The target is subunit F of the A1AO H+ ATPase from Thermoplasmatales.

Target sequence: MNNICVIGERELITGFKLIGIGDAFEFKDKNDVLRIFNAKKYKYIFLSQSTERYFNENELNILKSSIDPLVIFVPMPGISEEESVFELAKRILGIDIGD

Starting nanobody, numbered sequentially along its chain: QVQLVESGGGSVQAGGSLRLSCAASGSITRHYDFGWFRQAPGKEREGVAALIVDDGKAYYADSVKGRFTVSLDNAKNTVYLQMNSLKPEDTALYYCAAFEGKYDSSGPSAIETYWGQGTQVTVSA

This is the structural model for those sequences.
């Protein structure tokens, strides 16, 4: 799925890779996020919520107000939360797995 | 680039155990994490387990938690999937995957996924 990416910690991106959703990027610094955002390659960017602290107010307003790409801030999952990220992504994307 | 070869598949009765192996060779670095996936006939490939090499944390699909264990032997560059209490629903072609992080590159690089050829697991009732 090339319309979706996740950017965050290895735990978050491992969860996304396990459920098979999109491209994954390990977060290194905010400028990588802004480059991915501005490239307009993805319709949906799942961004670790922990990264918010690195952005200034103007950058956050740009990210949070965008509709293409849509930026979704994801709470950092605990050890047993990979299903929570999976379920959230499915609901947001409208994917029905028949659970 | 990394090459992955799975082995250890076979036929077993329900309740039995199998251990799959995934030997990694080629350009092997500490920047790889590993996953196990499976694909049953007529179904999409699904993630089963993953292992983060640096800290040894493992993640499992709900359908296999408590029955499957993923591990790594660094000396042999081999990832294992220990499958216990097997059920007919576990019948599938099992694939090893490596997730390559490009942590030393300038700018953002997507994590690449490399796949093995798969090993068949068949669980009869």
């Amino acid at each position: 799925m090339n319309n979706i990416c996740v950017i965050g910690e290895r735990e978050l991106i491992t969860g996304f890779k396990l459920i098979g959703i999109g491209d994954a990027f390990e977060f290194k610094d905010k400028n990588d996020v802004l480059r991915i955002f501005n490239a307009k390659k993805y319709k949906y960017i799942f961004l670790s919520q922990s990264t918010e602290r690195y952005f200034n107010e103007n950058e956050l307003n740009i990210l949070k107000s965008s509709i293409d790409p849509l930026v979704i801030f994801v709470p950092m999952p605990g050890i047993s939360e990979e299903e929570s990220v999976f379920e959230l992504a499915k609901r947001i994307l409208g994917i029905d797995i028949g659970d | 680039q990394v090459q992955l070869v799975e082995s250890g598949g076979g036929s077993v009765q329900a309740g039995g155990s199998l251990r799959l192996s995934c030997a990694a060779s080629g350009s092997i670095t500490r920047h790889y994490d590993f996953g196990w996936f499976r694909q049953a006939p007529g179904k999409e490939r699904e993630g089963v387990a993953a292992l983060i090499v640096d800290d040894g944390k493992a993640y499992y699909a709900d359908s296999v938690k408590g029955r499957f264990t993923v591990s790594l032997d660094n000396a042999k560059n081999t990832v294992y999937l220990q499958m216990n209490s097997l059920k007919p629903e576990d019948t599938a072609l099992y694939y090893c995957a490596a997730f390559e992080g490009k942590y030393d590159s300038s700018g953002p690089s997507a994590i690449e996924t490399y796949w093995g050829q798969g090993t068949q697991v068949t669980v009869s009732a």

Every structure and binding outcome here comes from prediction, not measurement.

## Variant 1

The binder's Asp33 (CDR1) forms a salt bridge with target Arg10, and its Tyr103 (CDR3) grazes target Lys28. In which direction does D33N+Y103F push predicted binding?

Sharply downward. The binder can no longer be placed reliably. Losing the charge facing Arg10 is the likelier cause, though neither swap is tested alone. The starting design remains the baseline.

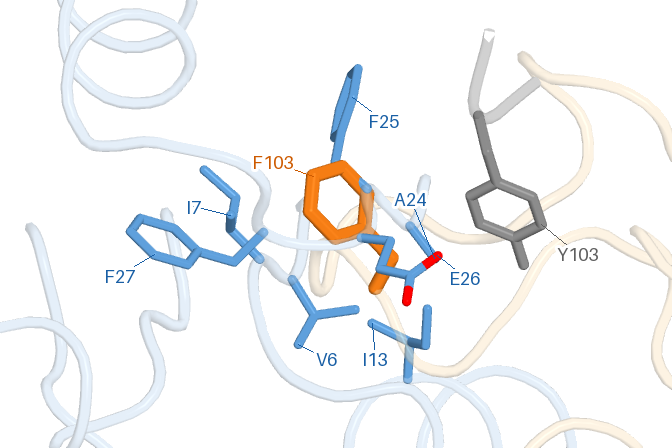
Y103F, overlaid on the earlier pose near target Phe25 and Glu26, with the old side chain gray, the new one orange and target residues blue. Each close-up shows one of several predicted models, with close polar atoms joined by dashes; a bond that most other predictions lack is treated as absent in the text.

## Variant 2

In CDR3, Ala110 rests against target Asp23 and Phe25, and Thr113 hydrogen-bonds to target Lys17. Would A110Q+T113D hurt the binder's grip?

No, it is predicted to improve it, and this becomes the baseline. Gln110 keeps the Phe25 contact, while Asp113 forms a salt bridge with Lys17, a charge pairing that plausibly helps. The binder's Ser109 also gains a backbone hydrogen bond with target Glu26, and its Lys65 pairs with target Glu87.

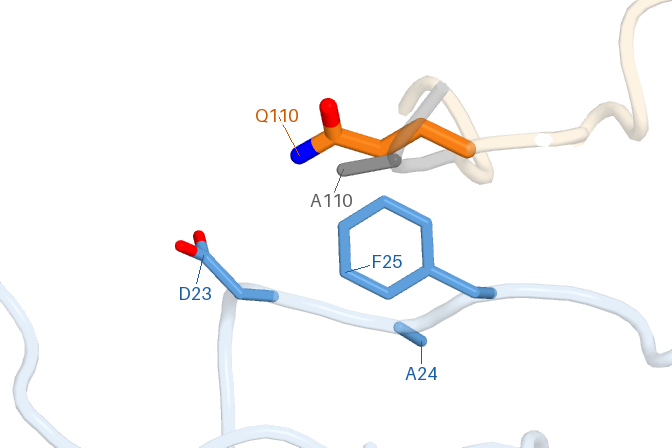
A110Q beside target Asp23, Ala24 and Phe25.

## Variant 3

The binder's Asp33 and Asp113 pair with target Arg10 and Lys17, respectively. Does D33Q+D113R give better affinity than the baseline has?

No, far poorer predicted affinity, and no dependable pose emerges. Both acids are gone, and Arg113 probably repels Lys17.

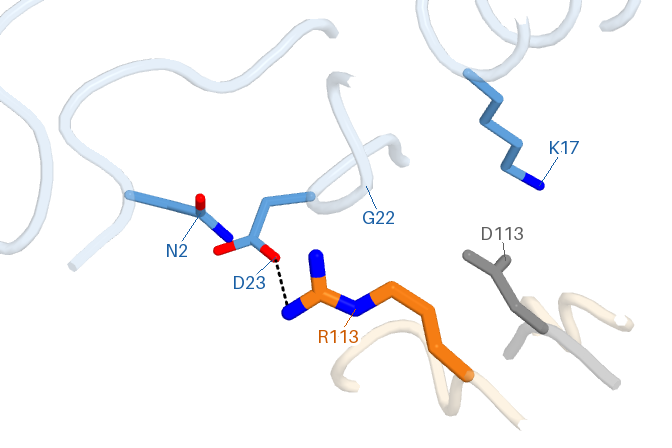
D113R near target Lys17, Gly22 and Asp23.

## Variant 4

In CDR2, Lys57 makes no lasting contact and Tyr59 lies against target Ser84 and Val85. In CDR3, Phe99 touches target Lys17 and Gln110 touches target Phe25. What is the net effect of K57T+Y59R+F99Y+Q110F?

A large loss in predicted binding. Thr57 stays free, and Tyr99 and Phe110 keep the old partners, but Arg59 moves to target Pro77 and Phe86. The framework loses contacts with target Phe86 and Glu87. Replacing the ring at 59 may unsettle this patch, though any of the swaps could contribute.

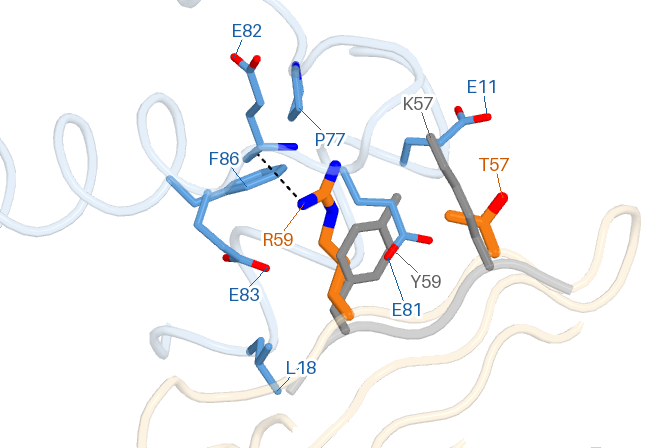
Y59R and K57T with target Glu11, Pro77 and Phe86.

## Variant 5

His31 in CDR1 brushes target Arg10 and Glu26, and the binder's Gln110 rests on target Phe25. Which way does H31N+Q110R move predicted binding?

Upward, and both swaps are carried forward. Asn31 makes a backbone hydrogen bond to Arg10. Arg110 stays on Phe25 and adds a salt bridge to target Asp23. These bonds apparently outweigh its proximity to the positive target Lys41.

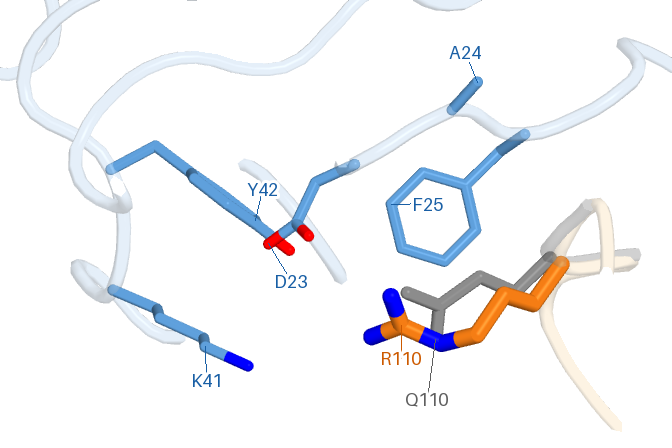
Q110R among target Asp23, Phe25 and Lys41.

## Variant 6

In CDR3, Ser109 and Ile111 bond backbone to backbone with target Glu26 and Ala24. Ile111 also nestles among target Ile13, Lys17 and Phe25. Would S109Q+I111T hurt the binder's grip?

Yes, it is predicted to weaken it greatly. Gln109 loses the backbone bond. Thr111 keeps its own and hydrogen-bonds to Lys17, but leaves Ile13 and Phe25. A small polar residue probably suits this greasy pocket poorly.

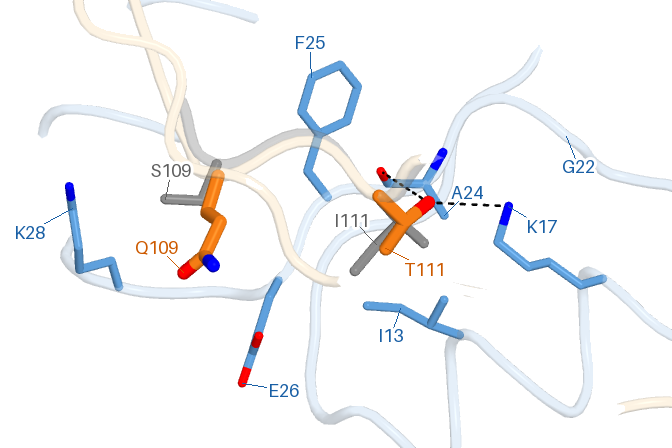
I111T and S109Q with target Ile13, Lys17, Ala24 and Glu26.

## Variant 7

The binder's Arg110 and Asp113 form salt bridges with target Asp23 and Lys17. Does R110K+D113I improve on the baseline's affinity?

No, expected affinity is far poorer, and the complex cannot be modelled with confidence. Lysine preserves the charge at 110, so suspicion falls on isoleucine, which cannot balance the charge of Lys17.

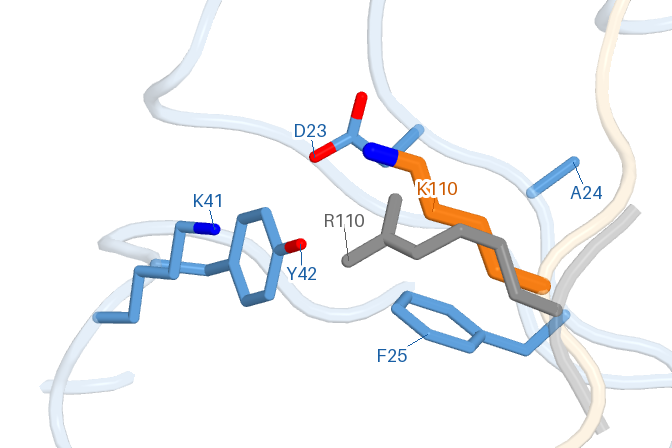
R110K near target Asp23, Phe25 and Lys41.

## Variant 8

Arg30 (CDR1) has no stable partner, and Asp55 (CDR2) sits near the like-charged target Glu11. In CDR3, Gly101 skims target Arg10 and Glu26, and Ser109 bonds to the latter's backbone. What is the net effect of R30S+D55S+G101A+S109T?

A net gain in predicted binding, making this the baseline. Ser30 and Ala101 contact little or nothing. Ser55 removes a likely repulsion, and Thr109 keeps the backbone bond while packing against Glu26. The binder's Tyr59 gains a hydrogen bond to Glu11's backbone and contacts with target Thr14 and Gly15. Charge relief and closer packing may both help.

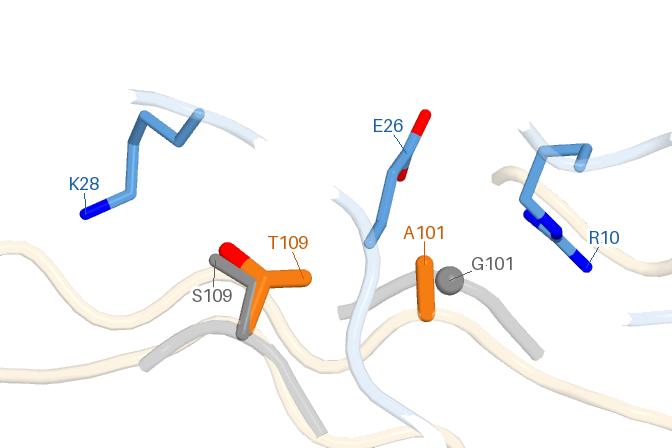
S109T and G101A with target Arg10, Glu26 and Lys28.

## Variant 9

Along CDR3, Glu100 grazes target Arg10, Gly107 makes a backbone hydrogen bond to target Lys28, Arg110 pairs with target Asp23, and Ile111 fills the pocket by target Ile13. In which direction does E100D+G107R+R110N+I111T push predicted binding?

Steeply downward. The binder shifts: Arg107 and Thr111 disengage, Asp100 and Asn110 make only glancing contact, and Tyr59 loses its recent gains. Removing several loop anchors together probably explains the move.

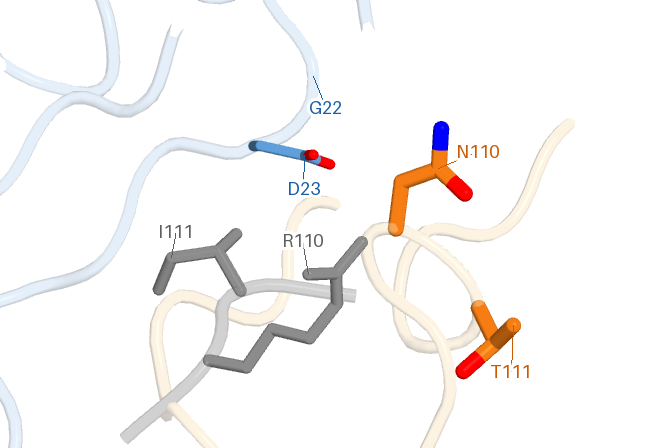
I111T and R110N near target Gly22 and Asp23, with the old binder overlaid on the new pose.

## Variant 10

The binder's Asn31 has a backbone hydrogen bond to target Arg10, which its Glu100 touches lightly. Would N31E+E100D hurt the binder's grip?

Yes, modelled binding weakens greatly. Glu31 loses the bond, although neighbouring Ser30 gains one, and Asp100 has no lasting contact. The binder's Tyr59 lets go of target Glu11, Thr14 and Gly15. These changes do not readily explain so large a loss.

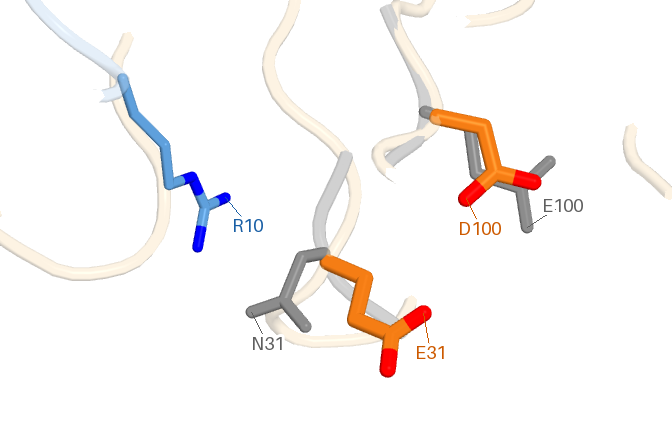
N31E and E100D around target Arg10.

## Variant 11

In CDR3, Pro108 sits against target Phe25, Asp32 and Ile36. The loop's Glu100 brushes target Arg10, while Gly107 and Arg110 bond to target Lys28 and Asp23. Does E100K+G107E+P108K+R110A give better affinity than the baseline has?

No, much poorer predicted affinity. The pose changes, and of the new residues only Ala110 holds a contact, with Phe25. Losing both proline's rigid, nonpolar ring and arginine's salt bridge may loosen the loop.

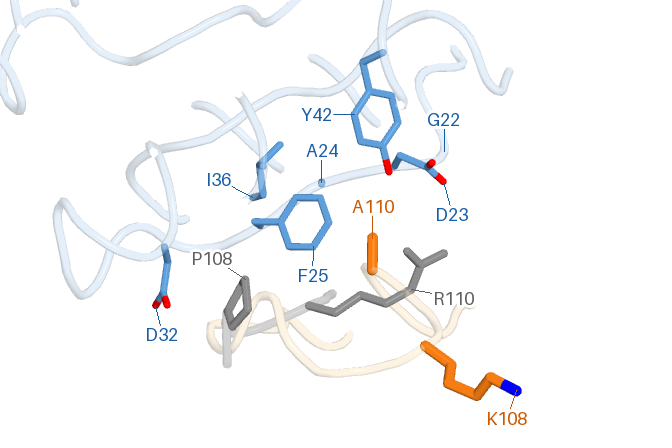
R110A and P108K with target Asp23, Phe25, Asp32 and Ile36.

## Variant 12

Ala58 (CDR2) has no regular contact, while Ile111 (CDR3) touches target Arg10, Ile13, Lys17, Ala24 and Phe25. What is the net effect of A58T+I111V?

Essentially none on predicted binding, so the baseline stands. Thr58 remains free, and Val111 keeps the backbone bond and all the packing except that with Arg10. Valine is shaped like threonine but nonpolar, which suggests that the pocket cares more about polarity than a small loss of size.

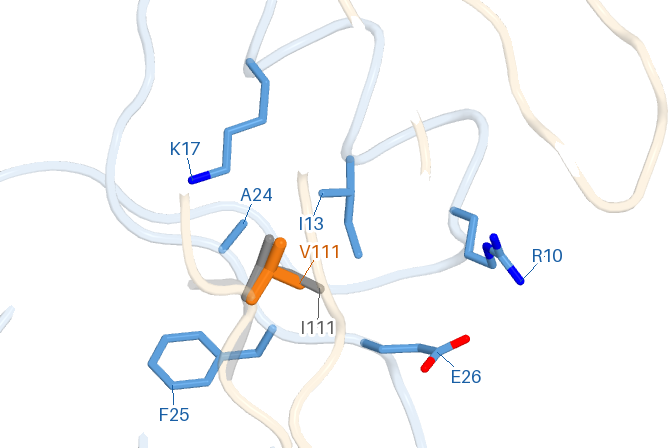
I111V among target Ile13, Lys17, Ala24 and Phe25.

## Variant 13

In CDR3, Phe99 lies on target Thr14 and Lys17 and has a backbone hydrogen bond to target Arg10. Pro108 meets target Phe25, Asp32 and Ile36. Which way does F99W+P108A move predicted binding?

Downward. Trp99 reaches target Leu18 but loses the hydrogen bond, and Ala108 falls short of Ile36. The binder's Gly107 also releases target Lys28. Extra bulk at 99, a slacker loop at 108, or both could be responsible.

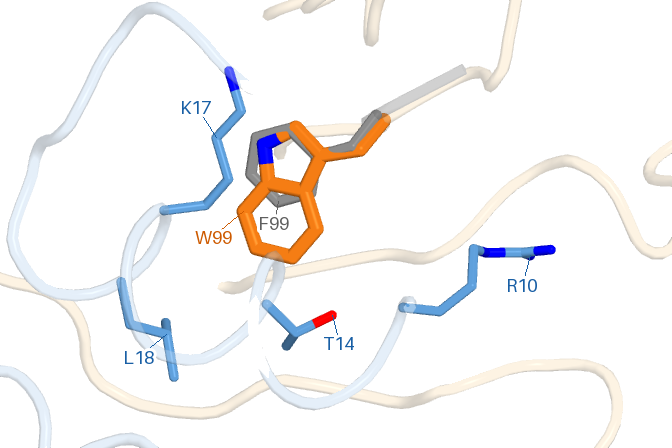
F99W beside target Arg10, Thr14, Lys17 and Leu18.

## Variant 14

The binder's Glu100 just reaches target Arg10, and its Gly107 has a backbone hydrogen bond to target Lys28. Would E100Y+G107Q hurt the binder's grip?

No, binding is expected to hold steady, and the baseline is kept. Both contacts survive the swaps. These positions seem to have room for larger neutral side chains.

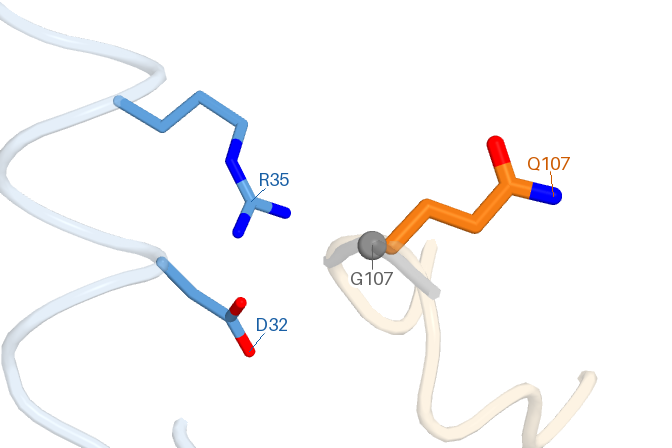
G107Q near target Asp32 and Arg35.

## Variant 15

The binder's Gly107 bonds to target Lys28, and its Arg110 lies on target Phe25 while pairing with target Asp23. Does G107A+R110K improve on the baseline's affinity?

No, predicted affinity is about equal, and neither swap is kept. Ala107 retains the bond. Lys110 stays on Phe25 without the salt bridge, so that bridge appears dispensable here. This also points toward D113I as the trouble in variant 7.

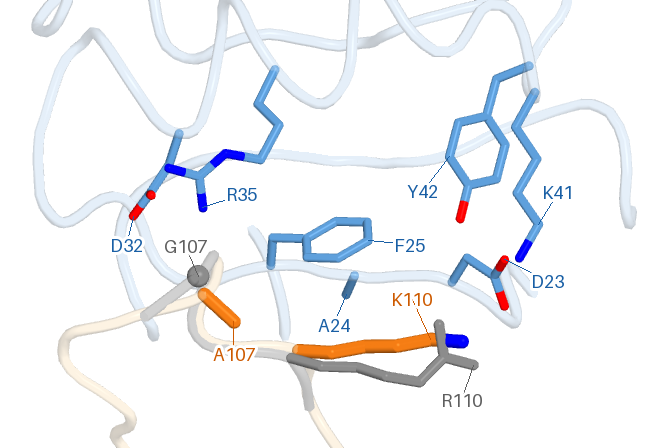
R110K and G107A with target Asp23, Phe25, Asp32 and Lys41.

## Variant 16

In CDR3, Thr109 packs against target Glu26 and bonds to its backbone, while Arg110 engages target Asp23 and Phe25. What is the net effect of T109Y+R110L?

A net loss in predicted binding. Tyr109 keeps the backbone bond but leans on target Lys28 instead, and Leu110 retains only Phe25. The binder's Tyr59 loses target Glu11 and Thr14. A bulky ring at 109 or the missing positive charge at 110 may be the cause.

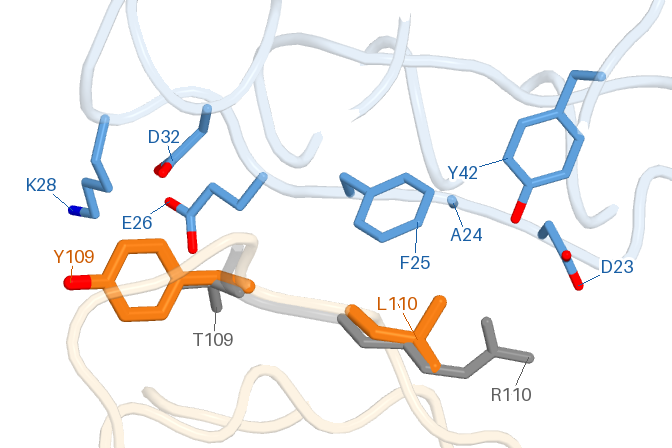
T109Y and R110L with target Asp23, Phe25, Glu26 and Lys28.

## Variant 17

The binder's Gly107 bonds to target Lys28, and its Ile111 sits between target Ile13, Lys17 and Phe25. In which direction does G107S+I111Y push predicted binding?

Downward. Ser107 preserves the bond. Tyr111 hydrogen-bonds to target Arg10 and reaches target Glu26, but leaves Lys17. Since position 107 accepts alanine and glutamine, an oversized ring at 111 is the likelier problem.

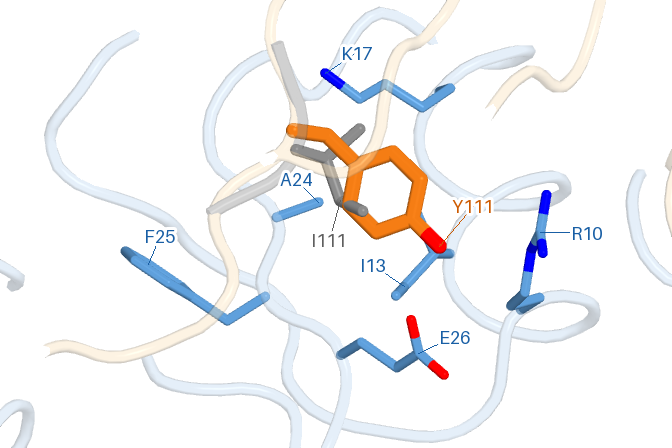
I111Y among target Arg10, Ile13, Lys17 and Glu26.

## Variant 18

Tyr59 (CDR2) bonds to target Glu11 and spans target Thr14, Gly15 and Ser84 through Phe86. In CDR3, Tyr103 has no steady partner, Ile111 fills its pocket, and Asp113 pairs with target Lys17. Would Y59G+Y103H+I111T+D113L hurt the binder's grip?

Yes, predicted binding weakens severely, leaving no trustworthy pose. Stripping away aromatic packing, pocket fit and a salt bridge at once is probably too much, though their shares cannot be separated.

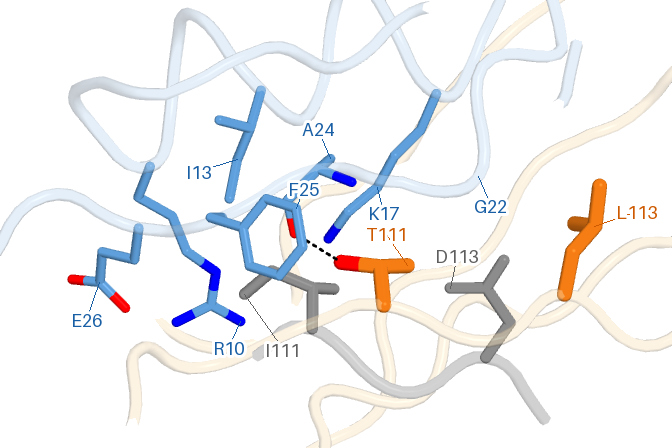
I111T and D113L near target Ile13, Lys17 and Phe25.

## What this target wants

The best design is variant 8, predicted to bind far better than the start. It carries R30S+H31N+D55S+G101A+S109T+A110R+T113D.

Its sequence: QVQLVESGGGSVQAGGSLRLSCAASGSITSNYDFGWFRQAPGKEREGVAALIVDSGKAYYADSVKGRFTVSLDNAKNTVYLQMNSLKPEDTALYYCAAFEAKYDSSGPTRIEDYWGQGTQVTVSA

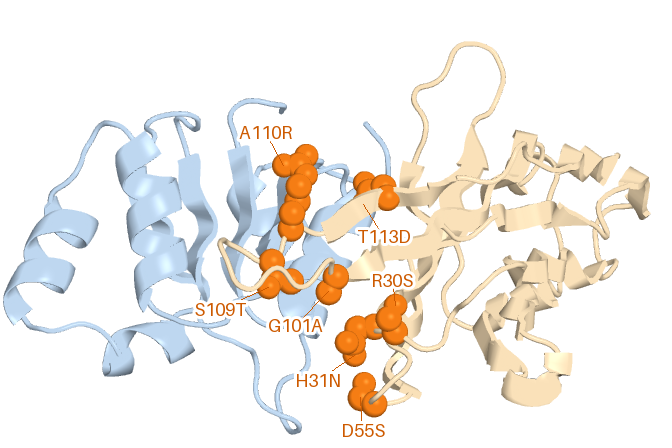
The final complex, with the target pale blue, the binder pale orange and side chains changed from the start as orange spheres.

The predictions favor aspartates at binder positions 33 and 113, facing target Arg10 and Lys17, and a CDR3 whose backbone pairs with target Glu26 and Ala24. Along that loop they favor proline at 108, a compact threonine at 109, arginine or lysine at 110 over target Phe25, and isoleucine or valine at 111.

Elsewhere, the binder's Tyr59 spans two target helices, its Phe99 covers target Thr14 and Lys17, and its Phe37 and Ala50 meet target Leu18. Neutral polar residues at binder positions 31 and 55 accompany predicted gains, and 107 tolerates alanine or glutamine.

The predictions argue against removing either key aspartate, replacing the binder's Tyr59 or Pro108, putting threonine or tyrosine at 111, or combining N31E with E100D. Because every variant combines swaps, each of these single-position preferences remains an inference.